The target is transcription initiation factor IIA subunit 2 from Arabidopsis thaliana: MATFELYRRSTIGMCLTETLDEMVQSGTLSPELAIQVLVQFDKSMTEALESQVKTKVSIKGHLHTYRFCDNVWTFILQDAMFKSDDRQENVSRVKIVACDSKLLTQ

The starting antibody Fv, numbered sequentially along each chain: VH: QVQLVQSGAEVKKPGASVKVSCKGSGYTFTGFILHWVRQAPGQRLEWIGEILPRDGETKYNQKFKGRVTLTVDISASTAYMELSSLRSEDTAVYYCARMKVERLIFMLEIWGQGTLVTVSS VL: DVVMTQSPLSLPVTPGEPASISCRSSQSLKDQPGIQQFNWYLQKPGQSPQLLIYGASNRASGVPDRFSGSGSGTDFTLKISRVEAEDVGVYYCMQIWFSPGTFGQGTKVEIK

The predicted pose of the binder on its target:
Amino acid sequence: MATFELYRRSTIGMCLTETLDEMVQSGTLSPELAIQVLVQFDKSMTEALESQVKTKVSIKGHLHTYRFCDNVWTFILQDAMFKSDDRQENVSRVKIVACDSKLLTQ
Amino acid sequence: QVQLVQSGAEVKKPGASVKVSCKGSGYTFTGFILHWVRQAPGQRLEWIGEILPRDGETKYNQKFKGRVTLTVDISASTAYMELSSLRSEDTAVYYCARMKVERLIFMLEIWGQGTLVTVSS
Amino acid sequence: DVVMTQSPLSLPVTPGEPASISCRSSQSLKDQPGIQQFNWYLQKPGQSPQLLIYGASNRASGVPDRFSGSGSGTDFTLKISRVEAEDVGVYYCMQIWFSPGTFGQGTKVEIK
């Protein structure tokens, strides 16, 4: 069983978790069911993003900082350029969050 | 300010019953499961059971099955623990505690001050 | 029942020195999504237990940063980087994920 929190830190993930917390602490929802909801959230977010996002892009920019903590890489790039087959976009700052793919599938 | 205030110390004889109260204030009483835990002198803490204030649903440690009854009075924001057929080994400080869930981590966040129950012949 | 085993059971310390307490559970406290269902409590003399660390590594509100927790699965550690006089008391590890909830034996920390 892989351990990860990647999408749990998104706005929708935090809202879900806060709601589950309240329901479990009041007894409205069983702990077992709340855990299954969270597991399904992780799977559904992973599967949807992996299966529906197929565009390959190259990213070039200045690596400002990087960090590895709790099996999650965080990269901060300055003046990043995103290039795909049919377009190119520039942004002043981008944050890339990444983890091992086997943490996402199990 | 969130508080759990328990009833005062009790002295009981073997075979009697005791009922300890736990009044919650400063929060929505029905929003949190309450737990009961005891600590005999020089012993580790021991979980007794839990109660859902909204509907009175309970779960008990099998060690106490048949002797412990947990109840609530929602209108008074008060939980009760009754322990029957008291024995000398039931001498302990009894605590109520409010469960909090944070990022699906379960913890006993707020504790009452404790109620000493002494069982002596 | 999940057995929680603490070591050491008595820990005399000199103020300003570090302290370390371990706790081992008889089964994994990592739940299905990988959350560590493990907590540390401090019971100061004459007081109720108070939450110190939750989820193995998160400090409860108001807990000084000299306290830190680590560990996963069955092995957990509480560290105090510099013990202060107010840190004396009995430290308990605890879980309430499995029924019945269970506690360690306690580690008595005292100034020598």

All structures and shifts in binding here come from a computer model's assessment of predicted interfaces, and none is measured.

The first step is VH Phe32Ser/Leu52Asp/Met99Tyr. VH Phe32 rests against target Gln25, VH Leu52 against target Gly27, and VH Met99 grazes target Val24 and Gln25. Computed binding is far weaker than for the start, which remains the current lead. The model finds no reliable pose. Trading two hydrophobic contacts for small polar groups may be responsible, but the changes can't be separated here.

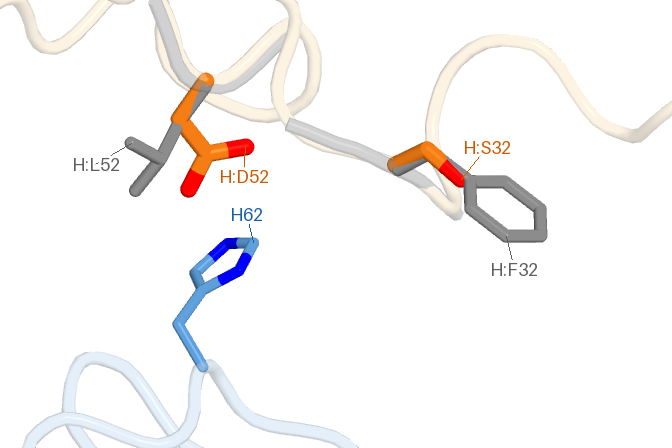
VH Leu52Asp and Phe32Ser with target His62, the parent binder overlaid on the new pose; old side chains are gray, new ones orange and target residues blue. The close-ups each come from a single predicted structure, whose polar contacts are dashed; the discussion ignores those that don't recur across predictions.

VL Gln32Ala trims a side chain that leans on target Val39. The result is likely on par with the current lead, which stays. Alanine only brushes target Ile35, so the glutamine's contact seems dispensable.

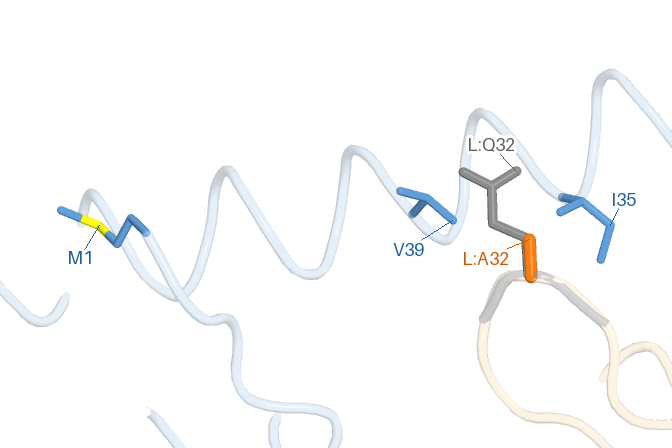
VL Gln32Ala with target Met1, Ile35 and Val39.

Next, VH Phe32His/Glu102Lys is modeled together with VL Gln32Ala. The phenylalanine touches target Gln25, the glutamate sits near target Asp21, and the glutamine meets target Val39. The combination appears to enhance predicted binding and becomes the current lead.

Histidine keeps the Gln25 contact, which VH Met99 now shares, while lysine grazes target Asp21 and alanine target Ile35. Relieving the repulsion between two acidic side chains is a plausible reason, though neither VH change is tested alone.

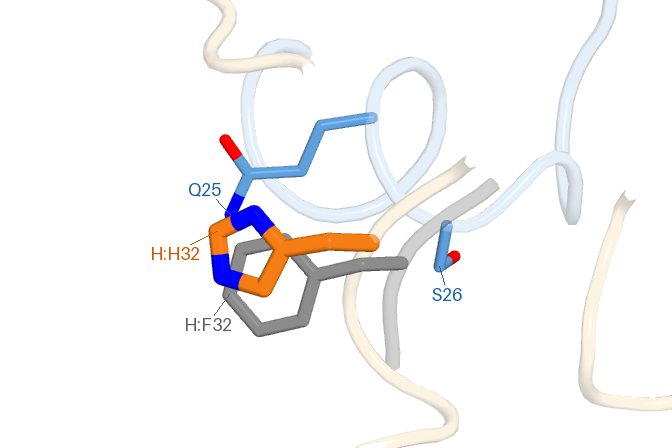
VH Phe32His with target Gln25 and Ser26.

VH His32Asn replaces the ring lying against target Gln25. Binding drops, per the model, and histidine stays. Asparagine only skims target Gln25 and Ser26, and the backbone hydrogen bond from VH Gly31 to Ser26 disappears, as do CDR-H3 contacts with target Thr17 and Ala34. Poorer packing on Gln25 may loosen the wider fit.

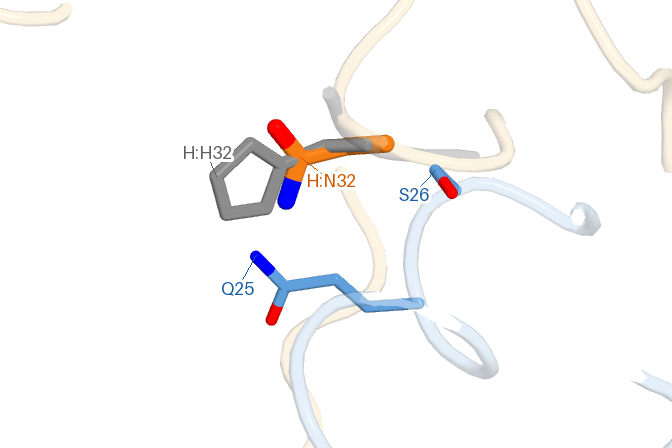
VH His32Asn with target Gln25 and Ser26.

Consider VH Phe106Leu, at a CDR-H3 position touching target Val24 and Pro31. It improves predicted binding and is carried forward. Leucine keeps only the Pro31 contact, but VH Leu104 now also reaches target Ile35. The smaller side chain may let the loop settle better against the target's helices.

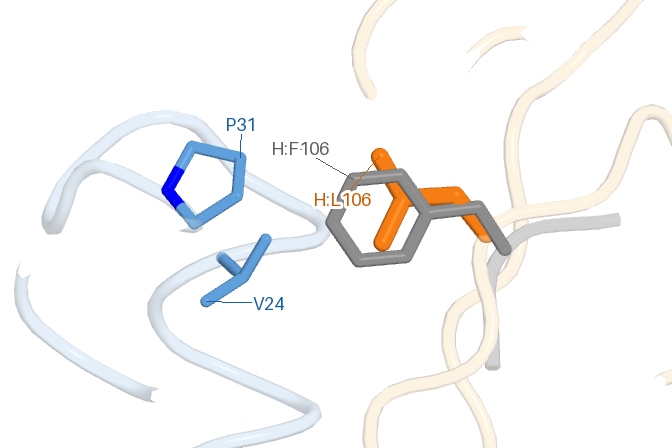
VH Phe106Leu with target Val24 and Pro31.

With VH Met99Tyr, replacing a methionine that lies against target Gln25, the modeled complex seems just as tightly bound, so methionine stays. Tyrosine covers both Val24 and Gln25 of the target. VL Pro33 swaps its hydrogen bond from target Arg8 to Thr3, and VH Gly31 loses its bond to target Ser26, so gains and losses may cancel.

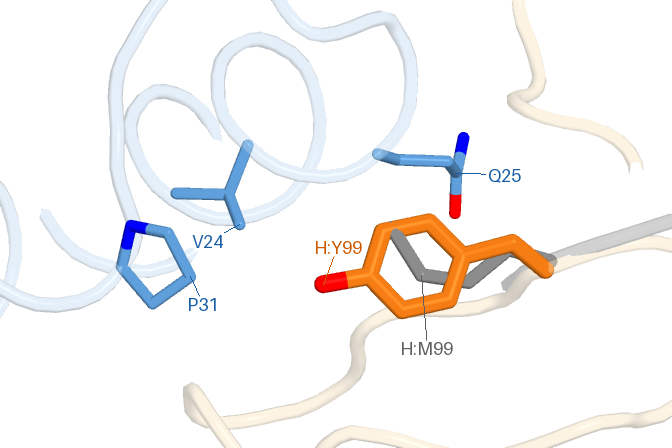
VH Met99Tyr with target Val24, Gln25 and Pro31.

The next step combines VH Leu104Tyr with VL Lys30Ile/Ala32Thr. The leucine nestles among target Leu20, Asp21, Ala34, Ile35 and Leu38, the lysine has no steady partner, and the alanine brushes target Ile35 and Val39. Computed binding is essentially unaltered, and the current lead stands.

Tyrosine keeps target Leu20, Leu38 and the backbone bond to Asp21, and adds a hydrogen bond to Thr17, perhaps offsetting the lost Ala34 and Ile35 contacts. The new VL residues make little or no contact.

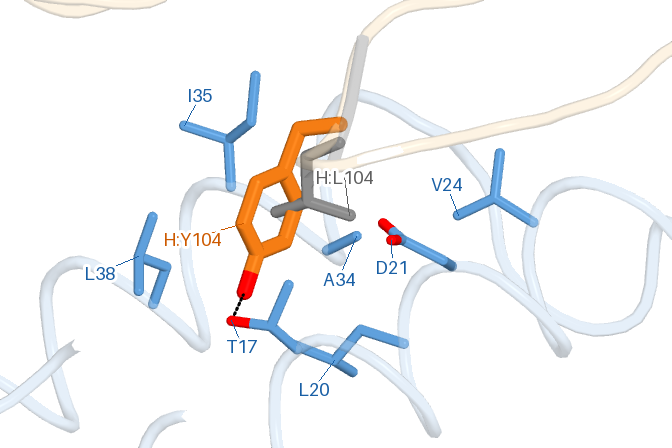
VH Leu104Tyr with target Thr17, Leu20, Asp21, Val24, Ala34, Ile35 and Leu38.

VH Val101Gln changes a residue that fits against target Asp21, Val24 and Gln25 and makes a backbone hydrogen bond with Gln25. This is predicted to be a far poorer binder than the current lead and is set aside. No trustworthy pose emerges, but a longer, polar side chain probably fits badly where compact valine sits.

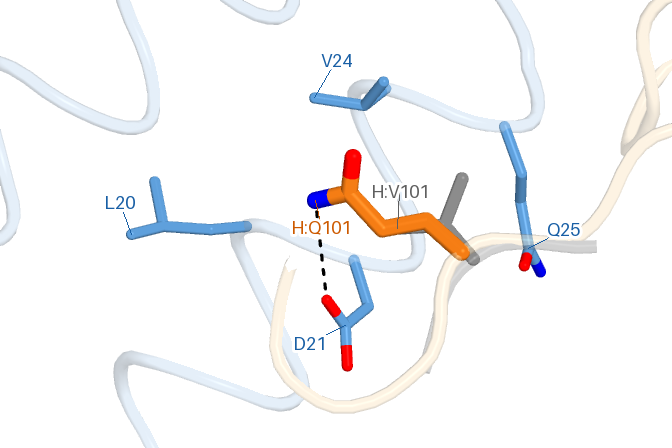
VH Val101Gln with target Leu20, Asp21, Val24 and Gln25.

Modeled next is VL Asp31Ile, in CDR-L1, where the aspartate contacts target Ile35. It appears to enhance predicted binding and joins the current lead. The new isoleucine meets the same target residue, as does the binder's own VL Ile35. VL Trp97 gains target Glu32, while VL Pro33 releases target Ile35 and Val39. A hydrocarbon likely suits this nonpolar spot better than a carboxylate, which is costly to strip of water.

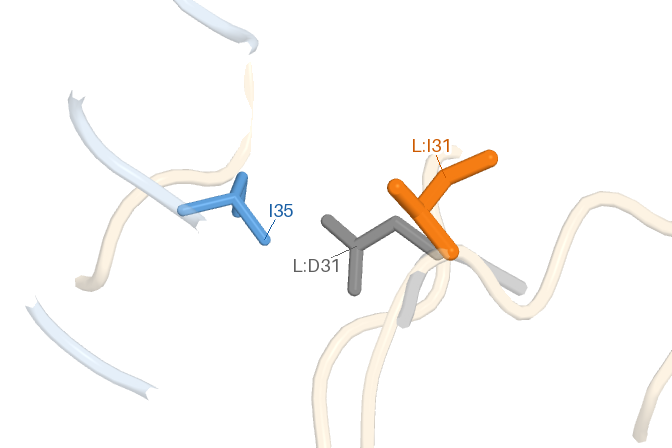
VL Asp31Ile with target Ile35.

VH Leu52Val shortens the CDR-H2 side chain lying over target Gly27. Binding holds steady, per the model, and leucine is retained. Valine still reaches Gly27, which may be enough, even though VH Arg54 loses its hydrogen bond to target Thr28.

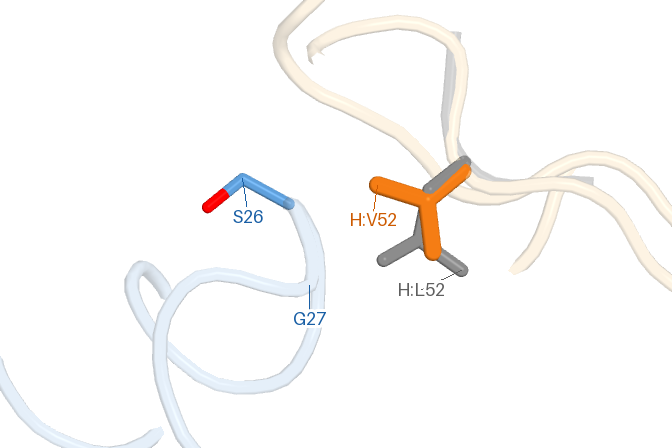
VH Leu52Val with target Ser26 and Gly27.

Now take VH Ile33Leu/Met99Glu/Leu104Arg. The isoleucine bonds backbone to backbone with target Gln25 and touches Ser26 and Gly27, the methionine meets Gln25, and the leucine occupies the patch around target Leu20 and Leu38. The set worsens predicted binding sharply and is dropped. Without a dependable pose there are no contacts to read. A charge in that hydrophobic patch is a reasonable suspect, but the other changes may contribute.

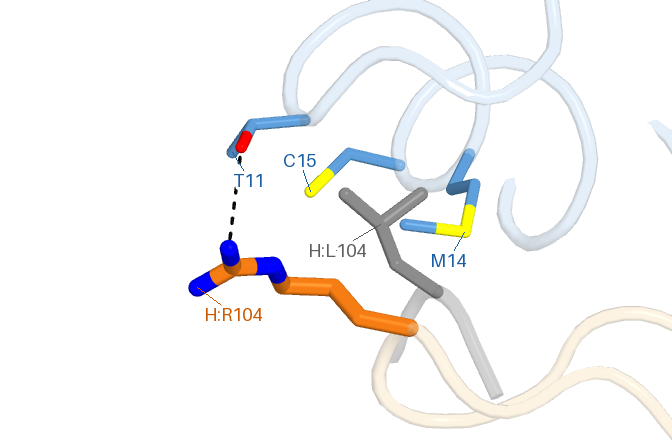
VH Leu104Arg with target Thr11, Met14 and Cys15, the parent binder overlaid on the new pose.

VH His32Thr removes a histidine that, in the current lead, both touches and hydrogen-bonds target Gln25. The modeled complex seems just as tightly bound, and histidine stays. Threonine still sits against Gln25 without the hydrogen bond, while VH Ile33 loses target Ser26 and Gly27 and VH Arg54 switches from target Thr28 to the Ser26 backbone. Alongside the asparagine result, this suggests that packing matters more here than a ring.

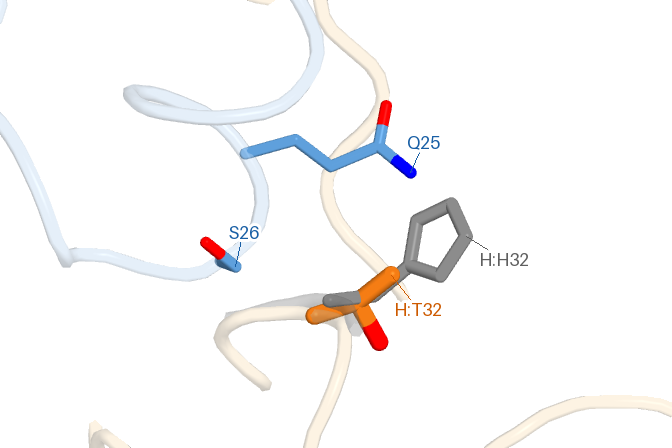
VH His32Thr with target Gln25 and Ser26.

For VH Lys100Leu, where the lysine only grazes target Gln25, computed binding is about the same, and the change isn't kept. Leucine makes equally faint contact, so the extra hydrophobicity probably has little to work with. VH His32 loses its hydrogen bond to Gln25 without evident cost.

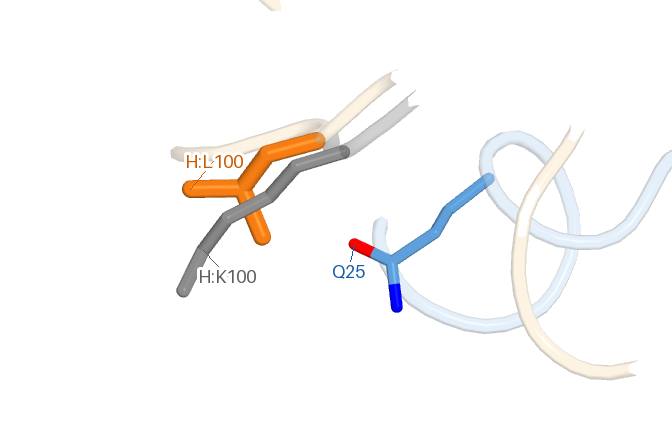
VH Lys100Leu with target Gln25.

Another step pairs VH Leu104Lys with VL Ile31Ser/Gly34Lys. The leucine sits in the target's hydrophobic patch, the isoleucine touches target Ile35, and the glycine makes a backbone hydrogen bond with target Glu5. The variant is predicted to bind far more poorly than the current lead, which stays. The model can't place it with confidence. Losing two nonpolar contacts could explain that, as could replacing a flexible glycine.

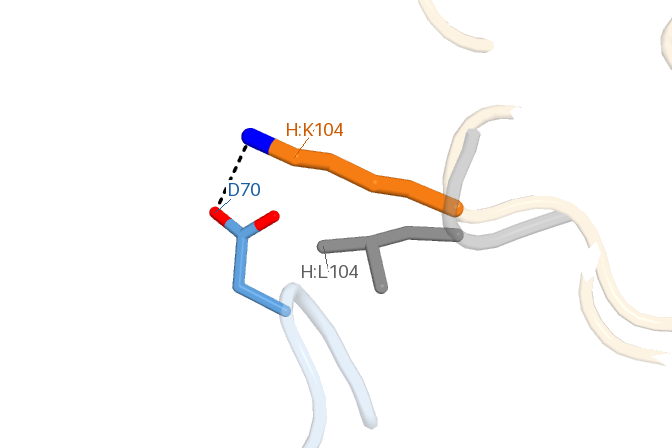
VH Leu104Lys with target Asp70, the parent binder overlaid on the new pose.

VH Val101Tyr replaces the valine against target Asp21, Val24 and Gln25. In the model it appears to impair binding, so valine remains. Tyrosine touches target Asp21, Val24 and Pro31 and keeps the backbone bond with Gln25. However, VH Ile33 loses its hold on target Gln25, Ser26 and Gly27. The bulky ring may displace CDR-H1, at a cost that new bonds from VH Gly31 and Met99 to Gln25 don't repay.

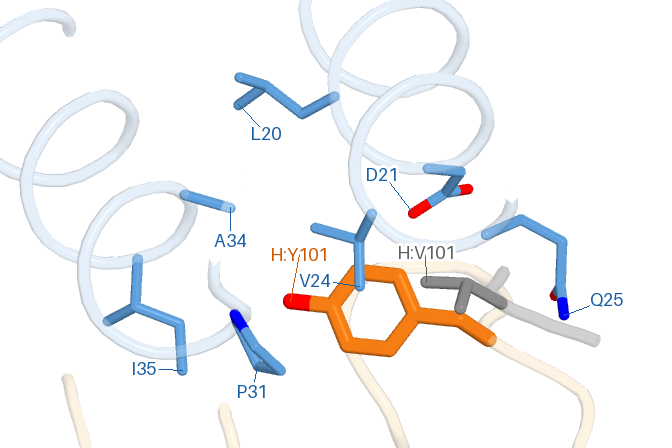
VH Val101Tyr with target Leu20, Asp21, Val24, Gln25, Pro31, Ala34 and Ile35.

VH Leu52Val/Asp55Asn is tried with VL Trp97Phe. The leucine touches target Gly27, the aspartate has no steady contact, and the tryptophan covers target Pro31, Glu32 and Ile35. Binding holds steady, per the model, and the current lead is unchanged. Valine and phenylalanine keep the same partners, asparagine finds none, and VH Arg54 again loses its bond to target Thr28. A smaller aromatic ring seems sufficient at VL 97.

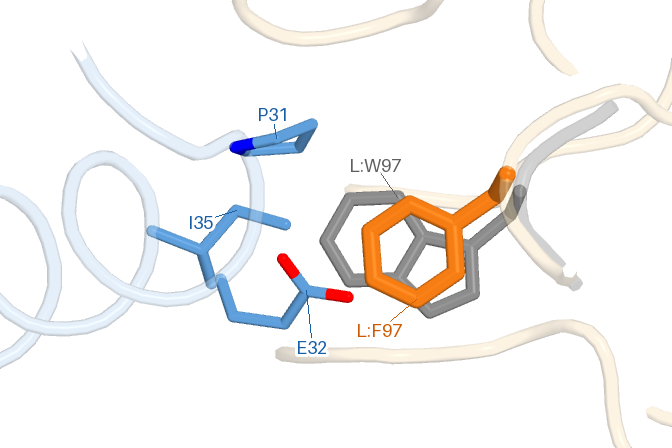
VL Trp97Phe with target Pro31, Glu32 and Ile35.

The best design overall carries VH Phe32His/Glu102Lys/Phe106Leu and VL Asp31Ile/Gln32Ala. It has a confidently modeled interface and is predicted to bind far better than the start: VH: QVQLVQSGAEVKKPGASVKVSCKGSGYTFTGHILHWVRQAPGQRLEWIGEILPRDGETKYNQKFKGRVTLTVDISASTAYMELSSLRSEDTAVYYCARMKVKRLILMLEIWGQGTLVTVSS VL: DVVMTQSPLSLPVTPGEPASISCRSSQSLKIAPGIQQFNWYLQKPGQSPQLLIYGASNRASGVPDRFSGSGSGTDFTLKISRVEAEDVGVYYCMQIWFSPGTFGQGTKVEIK

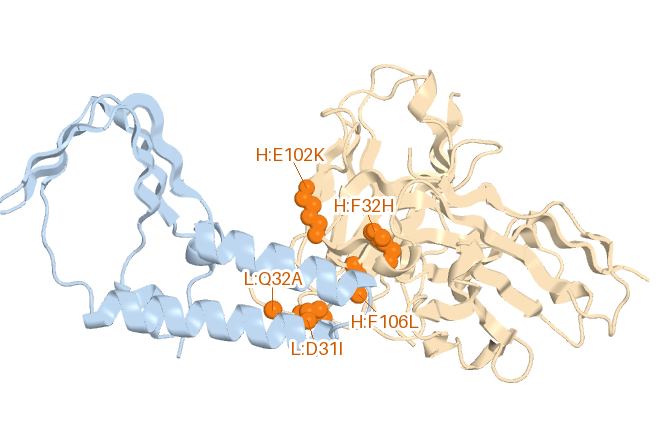
The whole final complex, with the target pale blue, the binder pale orange and side chains that differ from the start as orange spheres.

Against this target, the predictions favor an interface built around CDR-H3. VH 101 does best as a compact valine against target Asp21, Val24 and Gln25. VH 104 wants a sizable uncharged side chain, leucine or tyrosine, on target Leu20 and Leu38, and leucine beats phenylalanine at VH 106. Around that core, the model favors a VH 32 residue that stays packed against target Gln25, such as histidine or threonine, with the VH Ile33 backbone bond intact. It prefers isoleucine to aspartate at VL 31, facing target Ile35, and accepts tryptophan or phenylalanine at VL 97.

The predictions argue against glutamine or tyrosine at VH 101 and asparagine at VH 32. A positive charge at VH 104 and an acid at VH 102, beside target Asp21, also look worth avoiding, although that evidence comes only from combined changes.